# A two-helix minibinder against FlgG

The starting design is a 69-residue minibinder with two helices joined by a loop. It lies along a mostly helical surface of FlgG, a rod protein of the bacterial flagellar basal body.

Target sequence: MSPSLFQVLNISSQDMNSRIADLSNSSNSLANINTTGYKTTRLNFQELLDGATRSGVKSSSSQVMNTQGKLQNTGILSDVAINGEGFFTVTLPDGKPAYTRDGSFLLDENKKLLNGSGYPITFQGTIPPTATEVTIDQNGTIHALVEDAWVTAGTIQLTRFTNPGGLTNIGSNLWSESFNSGKPQTGAPGTINFGILVPGTLESSNVNMADEMTHMIVIQRSFQMASKAFQTTADMIDSAIRLRKV

Starting design: SMKEELIKLTKEAISVSQMAIDFNQILIDVFSKLDDSYKEDVKQFKADKKEHESNKKKYEKLLKKVEAL

Predicted starting complex, target first:
């Protein structure tokens, strides 16, 4: 068996591992098709081919696809969606910020405004302890219902990134800053480079079921072709062993 | 040595067969939850999975032959 054949088979095996990662990513995207504000990810295998090496596909990096999901009117006062660029900011238990497109907000018993995953929403101002409901207007102004009257309780600013595709998925429908994303930039909804808020509305996942299933079928066909080379090689080894015993 | 290279290639064929089993199982799980428009694809994925399971067993037996050389 020549050394070049061994190299080709090793590269094919590494490519097959990358295809499993790609398939798992598409499967995870489909699992989140009904997750509010979810953004699909694509794996980028081209970063594995640098100019100094002859190796094929080795490792992957991920890129968040920030295509706008469809907006669906829920009629719920505390729901809000972003139409355009930007993210809501939440505070993690360790005090670090995380970012989401999920605007399904909930007012807890301590009058903290929480996102759908239970993390406090970052905003300027304070919800009155006597508030019973909240709503957010298109400009990011938070209104609280206190004794049958609406009062201004604060404002939400959006966060954007120069490269939102570089954000890291940290689970719970949250993303974090990375070296590749750029630094967070805040601004009011509806200003330059920031989307508007749409009250009573939630953003659907941007997962396209047909596209993900087509992608999985294409990966399957490519994977099946690569596995055939190993099957043929193993059959040749088995045949060679049988001939030596004759 | 030739024996060591044959062992390596046979072990990779076993690993590839297992990857193909897992790959087709993910496809079965995803597409079986959809409507009947993908029913023939699921049938093909199940057949492919069974073929790779059979190949894995064949290559595990082959590995024992290669190790005994």
């Amino acid at each position: 068996m020549s050394p070049s054949l061994f190299q080709v088979l090793n590269i094919s095996s590494q490519d097959m591992n990358s295809r499993i990662a790609d398939l798992s990513n598409s499967s995870n995207s489909l699992a989140n098709i009904n997750t509010t504000g979810y953004k699909t990810t694509r794996l980028n295998f081209q970063e594995l081919l640098d100019g100094a090496t002859r190796s094929g596909v080795k490792s992957s990096s991920s890129q968040v696809m920030n295509t706008q999901g469809k907006l669906q009117n829920t009629g719920i006062l505390s729901d809000v969606a972003i139409n355009g660029e930007g993210f809501f900011t939440v505070t993690l238990p360790d005090g670090k910020p995380a970012y989401t497109r999920d605007g399904s907000f909930l007012l807890d018993e301590n009058k903290k405004l929480l996102n759908g995953s239970g993390y406090p929403i970052t905003f300027q101002g304070t919800i009155p302890p006597t508030a019973t409901e909240v709503t957010i207007d298109q400009n990011g102004t938070i209104h609280a219902l206190v004794e049958d009257a609406w009062v201004t309780a604060g404002t939400i600013q959006l966060t954007r990134f120069t490269n939102p595709g570089g954000l890291t998925n940290i689970g719970s429908n949250l993303w974090s800053e990375s070296f590749n994303s750029g630094k967070p930039q805040t601004g009011a909804p509806g200003t330059i480079n920031f989307g508007i808020l749409v009250p009573g509305t939630l953003e659907s996942s941007n997962v396209n079921m047909a596209d993900e299933m087509t992608h999985m079928i294409v990966i399957q066909r490519s994977f099946q072709m690569a596995s055939k080379a190993f099957q043929t090689t193993a059959d040749m080894i088995d045949s060679a062993i049988r001939l030596r015993k004759v | 040595s030739m024996k060591e290279e044959l062992i390596k290639l046979t072990k990779e064929a076993i690993s590839v067969s297992q990857m193909a089993i897992d790959f087709n199982q993910i496809l079965i799980d995803v597409f079986s939850k959809l409507d009947d428009s993908y029913k023939e694809d699921v049938k093909q994925f199940k057949a492919d999975k069974k073929e790779h399971e059979s190949n894995k067993k064949k290559y595990e037996k082959l590995l024992k032959k290669v190790e005994a050389l």

The binder's first helix lays a stripe of largely nonpolar side chains on the target, running from the target's I237 past F230 and F223 to M213. The second helix adds more packing, a hydrogen bond to the target's Q220, and salt bridges to its D235 and D238.

Every structure here is computed, and every effect comes from comparing modelled interfaces, with nothing measured. Each step makes substitutions in the binder, starting from the running best and judged against it.

## The central patch and its flanks

Step 1. What happens with F23→N/N24→H?

Prediction: binding is much weaker, and the model cannot place the binder with confidence. The binder's F23 normally rests among the target's R19, I20, L23, I219, Q220 and F223, while its N24 has no lasting contact. A small polar amide is probably a poor substitute for a ring in this greasy patch, though the two changes are not separated.

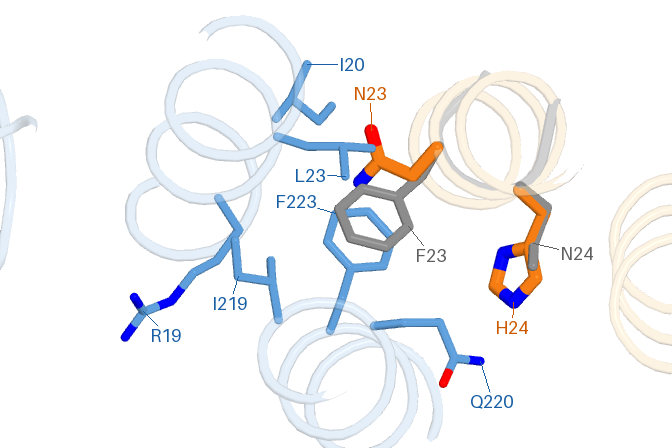
F23→N/N24→H laid onto the earlier design's pose near the target's I20, L23 and F223, with old side chains gray, new ones orange and target residues blue. These views use one predicted model apiece and draw its polar contacts as dashes; the text counts only contacts that most of the models share.

Step 2. How does E5→M/L9→M/F23→W fare?

Prediction: it scores below the running best. The binder's W23 keeps the phenylalanine's neighbours, and its M5 reaches the target's M1. At binder position 9, methionine gives up the target's F6 and I237, touching M1 and L9 instead. The binder also loses packing on the target's M216 and I217 and the hydrogen bond from its own D48. These scattered losses may explain the result, but no single substitution can be blamed.

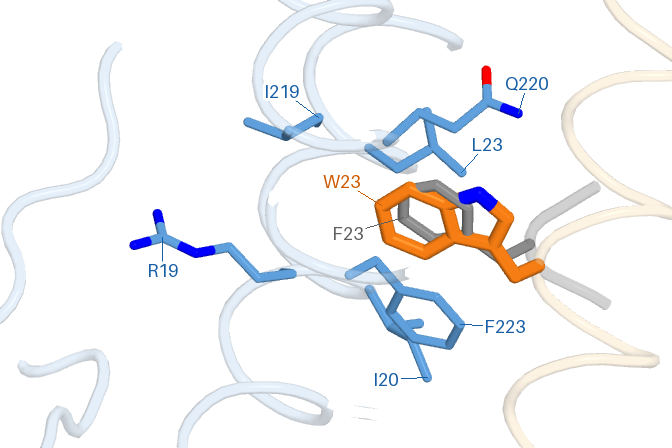
F23→W among the target's R19, I20, L23, I219, Q220 and F223.

Step 3. What about M2→L/K8→I/L27→N?

Prediction: the modelled interaction gets weaker. The binder's L2 gains contact with the target's R244, and position 8 stays clear of the target. The binder's L27 had covered the target's L23, M216 and Q220, but asparagine keeps only L23, and the binder's D48 again loses its hydrogen bond. An amide that gives up packing without finding a polar partner is a plausible cost.

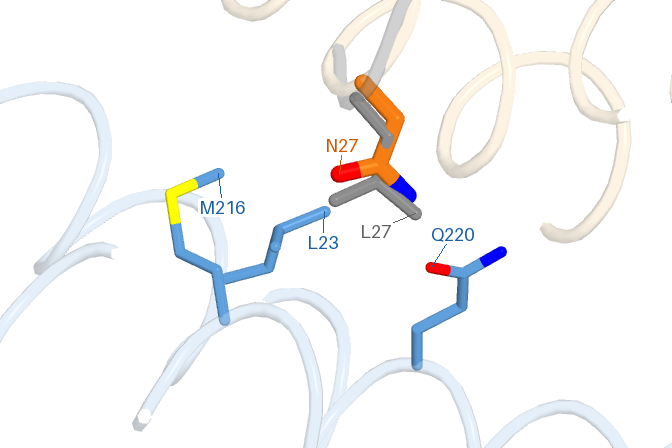
L27→N beside the target's L23, M216 and Q220.

## The second helix and its surroundings

Step 4. What does M19→N/D48→Q/K58→R do?

Prediction: it is expected to hurt. The binder's N19 hydrogen-bonds to the target's N17, where methionine had packed, and still touches I20. On the second helix, Q48 bonds to the target's Q224 as well as Q220, and R58 preserves the salt bridge to the target's D235. The contacts alone do not explain the drop. New hydrogen bonds may simply fail to repay the cost of pulling polar groups out of water.

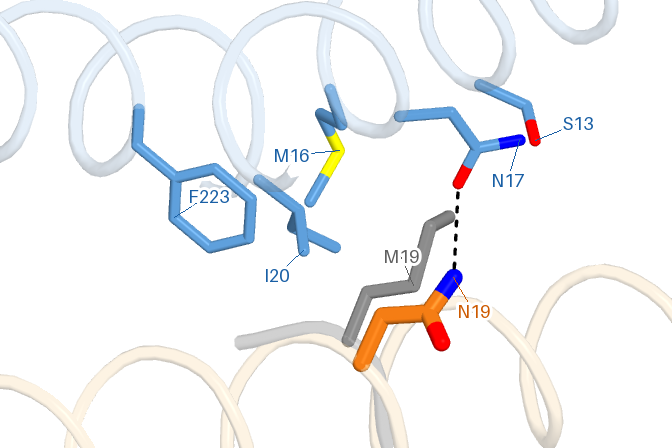
M19→N near the target's M16, N17 and I20.

Step 5. Where does Y38→S/L62→P/L69→Y lead?

Prediction: binding is stronger, and this becomes the running best. Yet all three positions lose contact. The binder's S38 only grazes the target's M213, P62 abandons leucine's packing on the target's A234, I237 and D238, and Y69 no longer brushes the target's I241.

The first helix changes partners too. Its M2 gains the target's I241 and K245 and its L9 gains A234, while some packing on the target's F6, M216 and I237 disappears. Proline tends to disrupt helices, so the binder may be settling differently, but the cause of the gain is unclear.

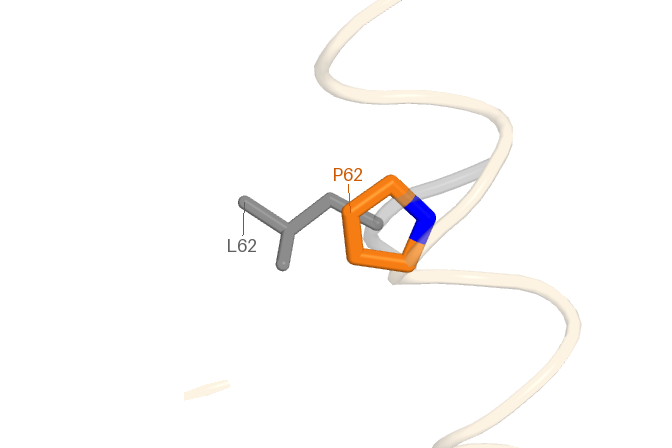
L62→P, with the old binder laid onto the new pose and no target residue close enough to be drawn.

## Along the middle of the binder

Step 6. What is the effect of F23→Y/I26→L?

Prediction: it scores far below the running best, with no reliable bound arrangement. The changes look modest: one adds a hydroxyl to the binder's central ring, and the other moves a branch on a side chain that touches the target's L23. Burying that hydroxyl could be costly, but the leucine may contribute as well.

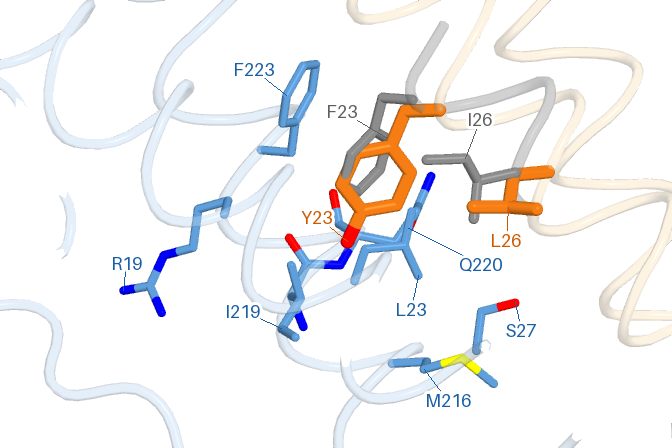
F23→Y/I26→L near the target's R19, L23, M216, I219 and F223.

Step 7. How about M19→F/F45→M/H52→W?

Prediction: the modelled interaction gets far weaker, and the binder's placement becomes uncertain. Beforehand, its M19 leans on the target's I20, its F45 on Q220, and its H52 just reaches S227. Larger rings at binder positions 19 and 52 might crowd the interface, and losing the ring at 45 might loosen the binder's own fold. Without a trustworthy structure, both remain guesses.

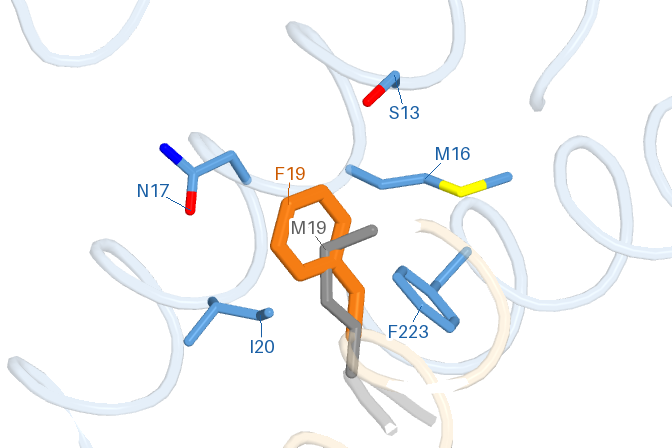
M19→F beside the target's M16, N17, I20 and F223.

Step 8. What follows from V30→I/N55→L/Y59→F?

Prediction: the set is expected to weaken binding. Each new side chain nevertheless finds more to touch. The binder's I30 adds the target's S27 to M216, while L55 and F59, whose predecessors only skimmed the target's Q231, reach F230 and A234/I237 respectively. However, the contacts that the binder's M2 and L9 gained in step 5 vanish. Extra packing in one place may be displacing more useful packing elsewhere.

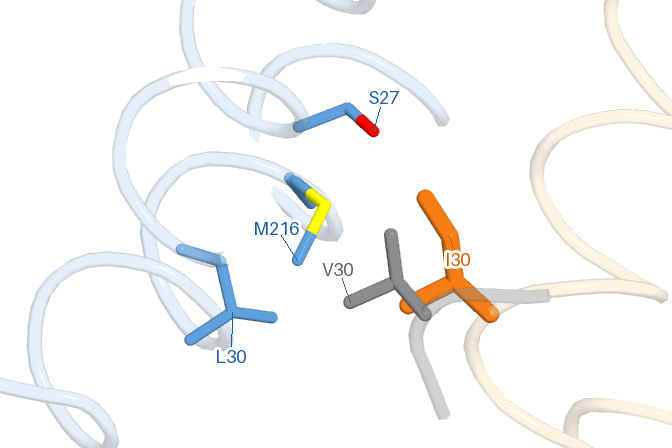
V30→I next to the target's S27, L30 and M216.

Step 9. What does E5→W/F23→E bring?

Prediction: binding is far weaker, and the model settles on no dependable complex. The binder's E5 had been resting on the target's I241, where tryptophan would need more room. The likelier problem is glutamate at binder position 23, which puts a charge in a largely nonpolar patch, even with the target's R19 nearby.

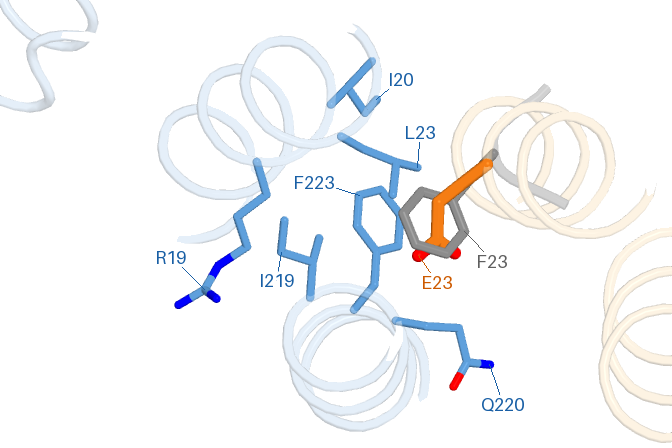
F23→E among the target's R19, I20, L23, I219, Q220 and F223.

## Facing the target's helix from Q220 to D238

Step 10. What happens with A13→R alone?

Prediction: it is expected to strengthen binding greatly, and it becomes the running best. The binder's A13 hardly reached the target's F230. Arginine extends to form salt bridges with the target's D235 and D238, packs on A234 and hydrogen-bonds to that residue's backbone. Its long, positively charged side chain appears well matched to acids one helical turn apart. The binder's L34 loses the target's M209, but the gain belongs clearly to this lone substitution.

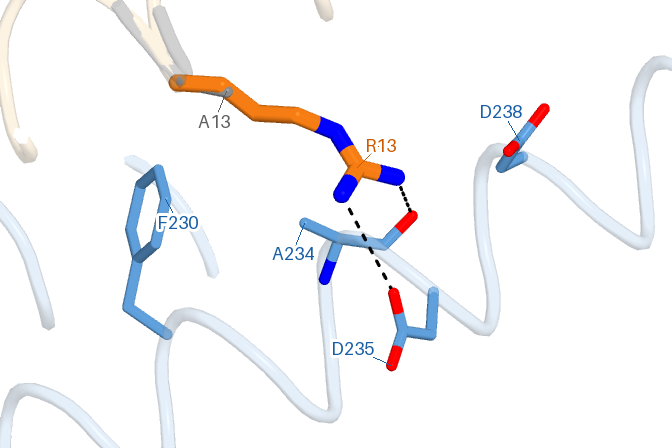
A13→R with the target's F230, A234, D235 and D238.

Step 11. How does F23→W/F31→Y compare?

Prediction: it scores about level with the running best and is not kept. The binder's W23 again holds all of phenylalanine's contacts, suggesting that the patch can take a larger aromatic ring. The binder's Y31 keeps the target's M213 but lets go of M216 and I217. Small gains and losses along the first helix may cancel out.

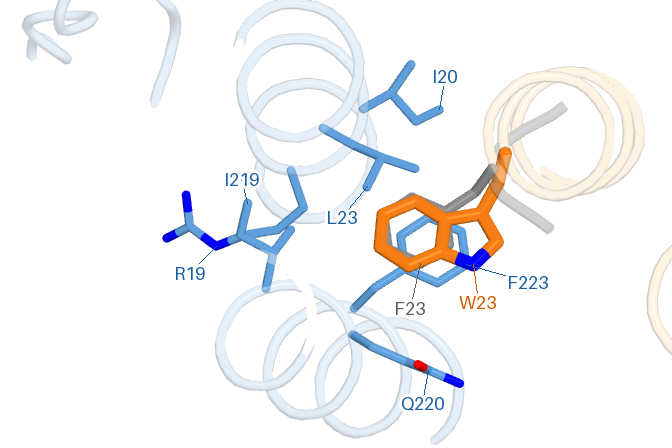
F23→W against the target's I20, L23, I219, Q220 and F223.

Step 12. What does D48→T do?

Prediction: binding is essentially unchanged, so the running best stays. By now the binder's D48 only brushes the target's Q220 and Q224, and threonine makes no persistent contact. The hydrogen bond of the starting design has already faded, apparently leaving little to lose.

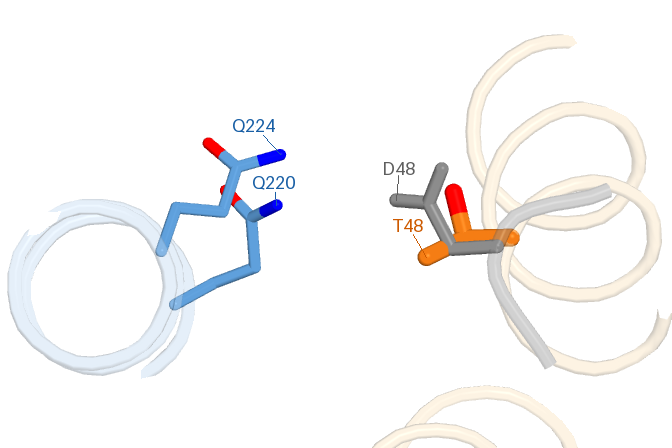
D48→T near the target's Q220 and Q224.

Step 13. What comes of L27→N/F31→Y?

Prediction: the modelled interaction gets stronger, and both substitutions are carried forward. The binder's N27 leaves the target's L23 but hydrogen-bonds to Q220 while still packing against it. The binder's Y31 stays on the target's M213 and trades M216 and I217 for its own hydrogen bond to Q220.

Each substitution appeared earlier in other company, in steps 3 and 11, without this bond or any improvement. Together they may satisfy the glutamine's amide, which can both donate and accept hydrogen bonds. Neither is tested alone, so the credit goes to the pair.

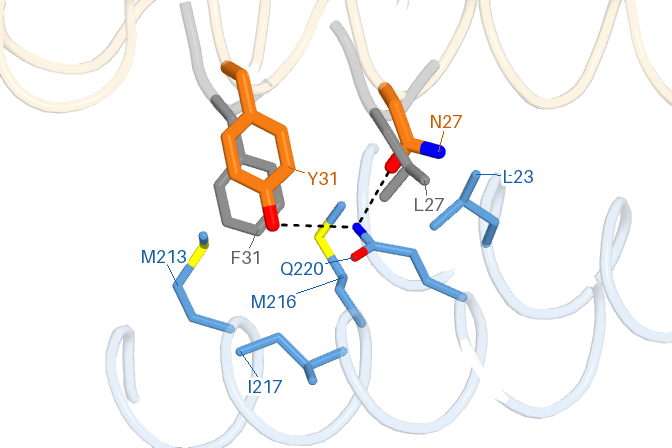
L27→N/F31→Y with the target's L23, M213, M216, I217 and Q220.

## Nonpolar side chains of the first helix

Step 14. What is the effect of M2→A?

Prediction: it scores about the same, and the running best stands. The binder's M2 packs on the target's I241, R244 and K245, whereas alanine only grazes the first two. These contacts lie at the rim, near the ends of both chains, and seem to contribute little.

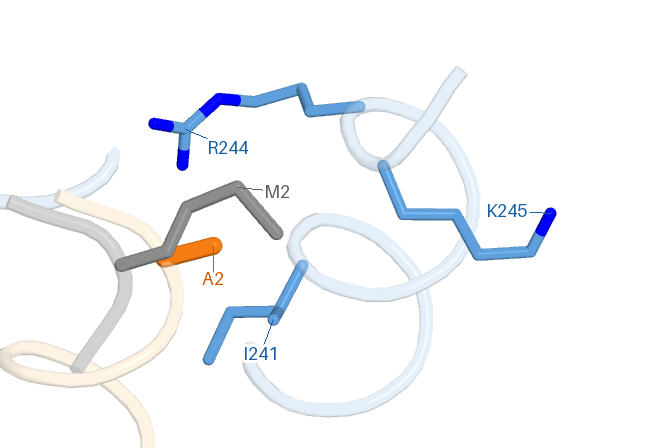
M2→A beside the target's I241, R244 and K245.

Step 15. And L6→A/V16→A?

Prediction: binding hardly changes, and the pair is not adopted. The binder's A6 retains only a light touch on the target's I241. Its A16 loses the target's S13 but still meets M16 and F230, and its R13 regains packing on the target's A234. A methyl group appears to be enough at these positions in this setting.

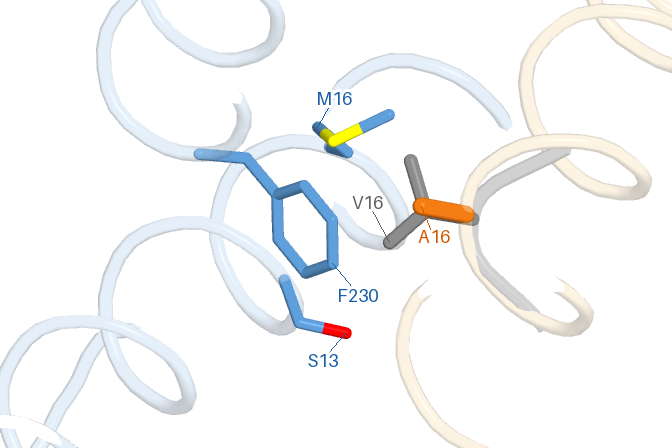
V16→A near the target's S13, M16 and F230.

Step 16. What happens with F23→I?

Prediction: binding is much weaker, and the running best is retained. Isoleucine still touches the target's I20, L23 and F223 but misses R19, I219 and Q220. The binder's N27 also loses its packing on the target's Q220, and its Y31 loses the hydrogen bond. Because this substitution stands alone, it suggests that being nonpolar is not enough here: the patch seems to need the reach and flat face of a ring.

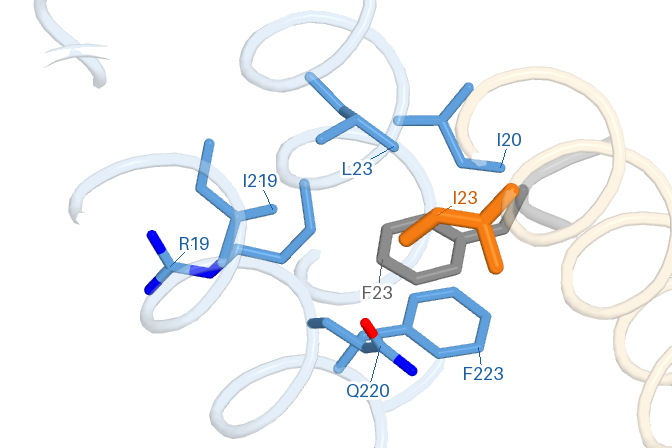
F23→I among the target's R19, I20, L23, I219, Q220 and F223.

## What the FlgG surface asks of a binder

The best design overall comes from step 13 and carries A13→R/L27→N/F31→Y/Y38→S/L62→P/L69→Y. It scores far above the start, and its interface is modelled with confidence.

Final design: SMKEELIKLTKERISVSQMAIDFNQINIDVYSKLDDSSKEDVKQFKADKKEHESNKKKYEKPLKKVEAY

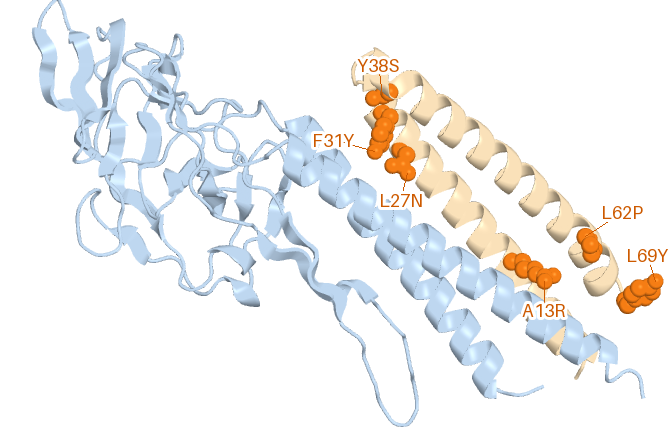
The whole final complex, with the target pale blue, the binder pale orange and the side chains that differ from the start as orange spheres.

The predictions favor an aromatic anchor at binder position 23, set among the target's I20, L23, I219 and F223. Phenylalanine serves well, and tryptophan appears tolerable. On one side of the anchor they favor arginine at binder position 13, reaching the target's D235 and D238. On the other they favor the binder's N27 and Y31 together, both hydrogen-bonding to the target's Q220.

Binder positions 2, 6, 16 and 48 look forgiving of smaller side chains. The changes at 38, 62 and 69 are favored only as a group, for reasons the contacts leave open.

The predictions argue against isoleucine at the anchor, and also against asparagine, glutamate and tyrosine there, though those three were tried only alongside other changes. They also warn against adding bulk or polar groups just to gain contacts, since variants with extra packing or hydrogen bonds can still score lower.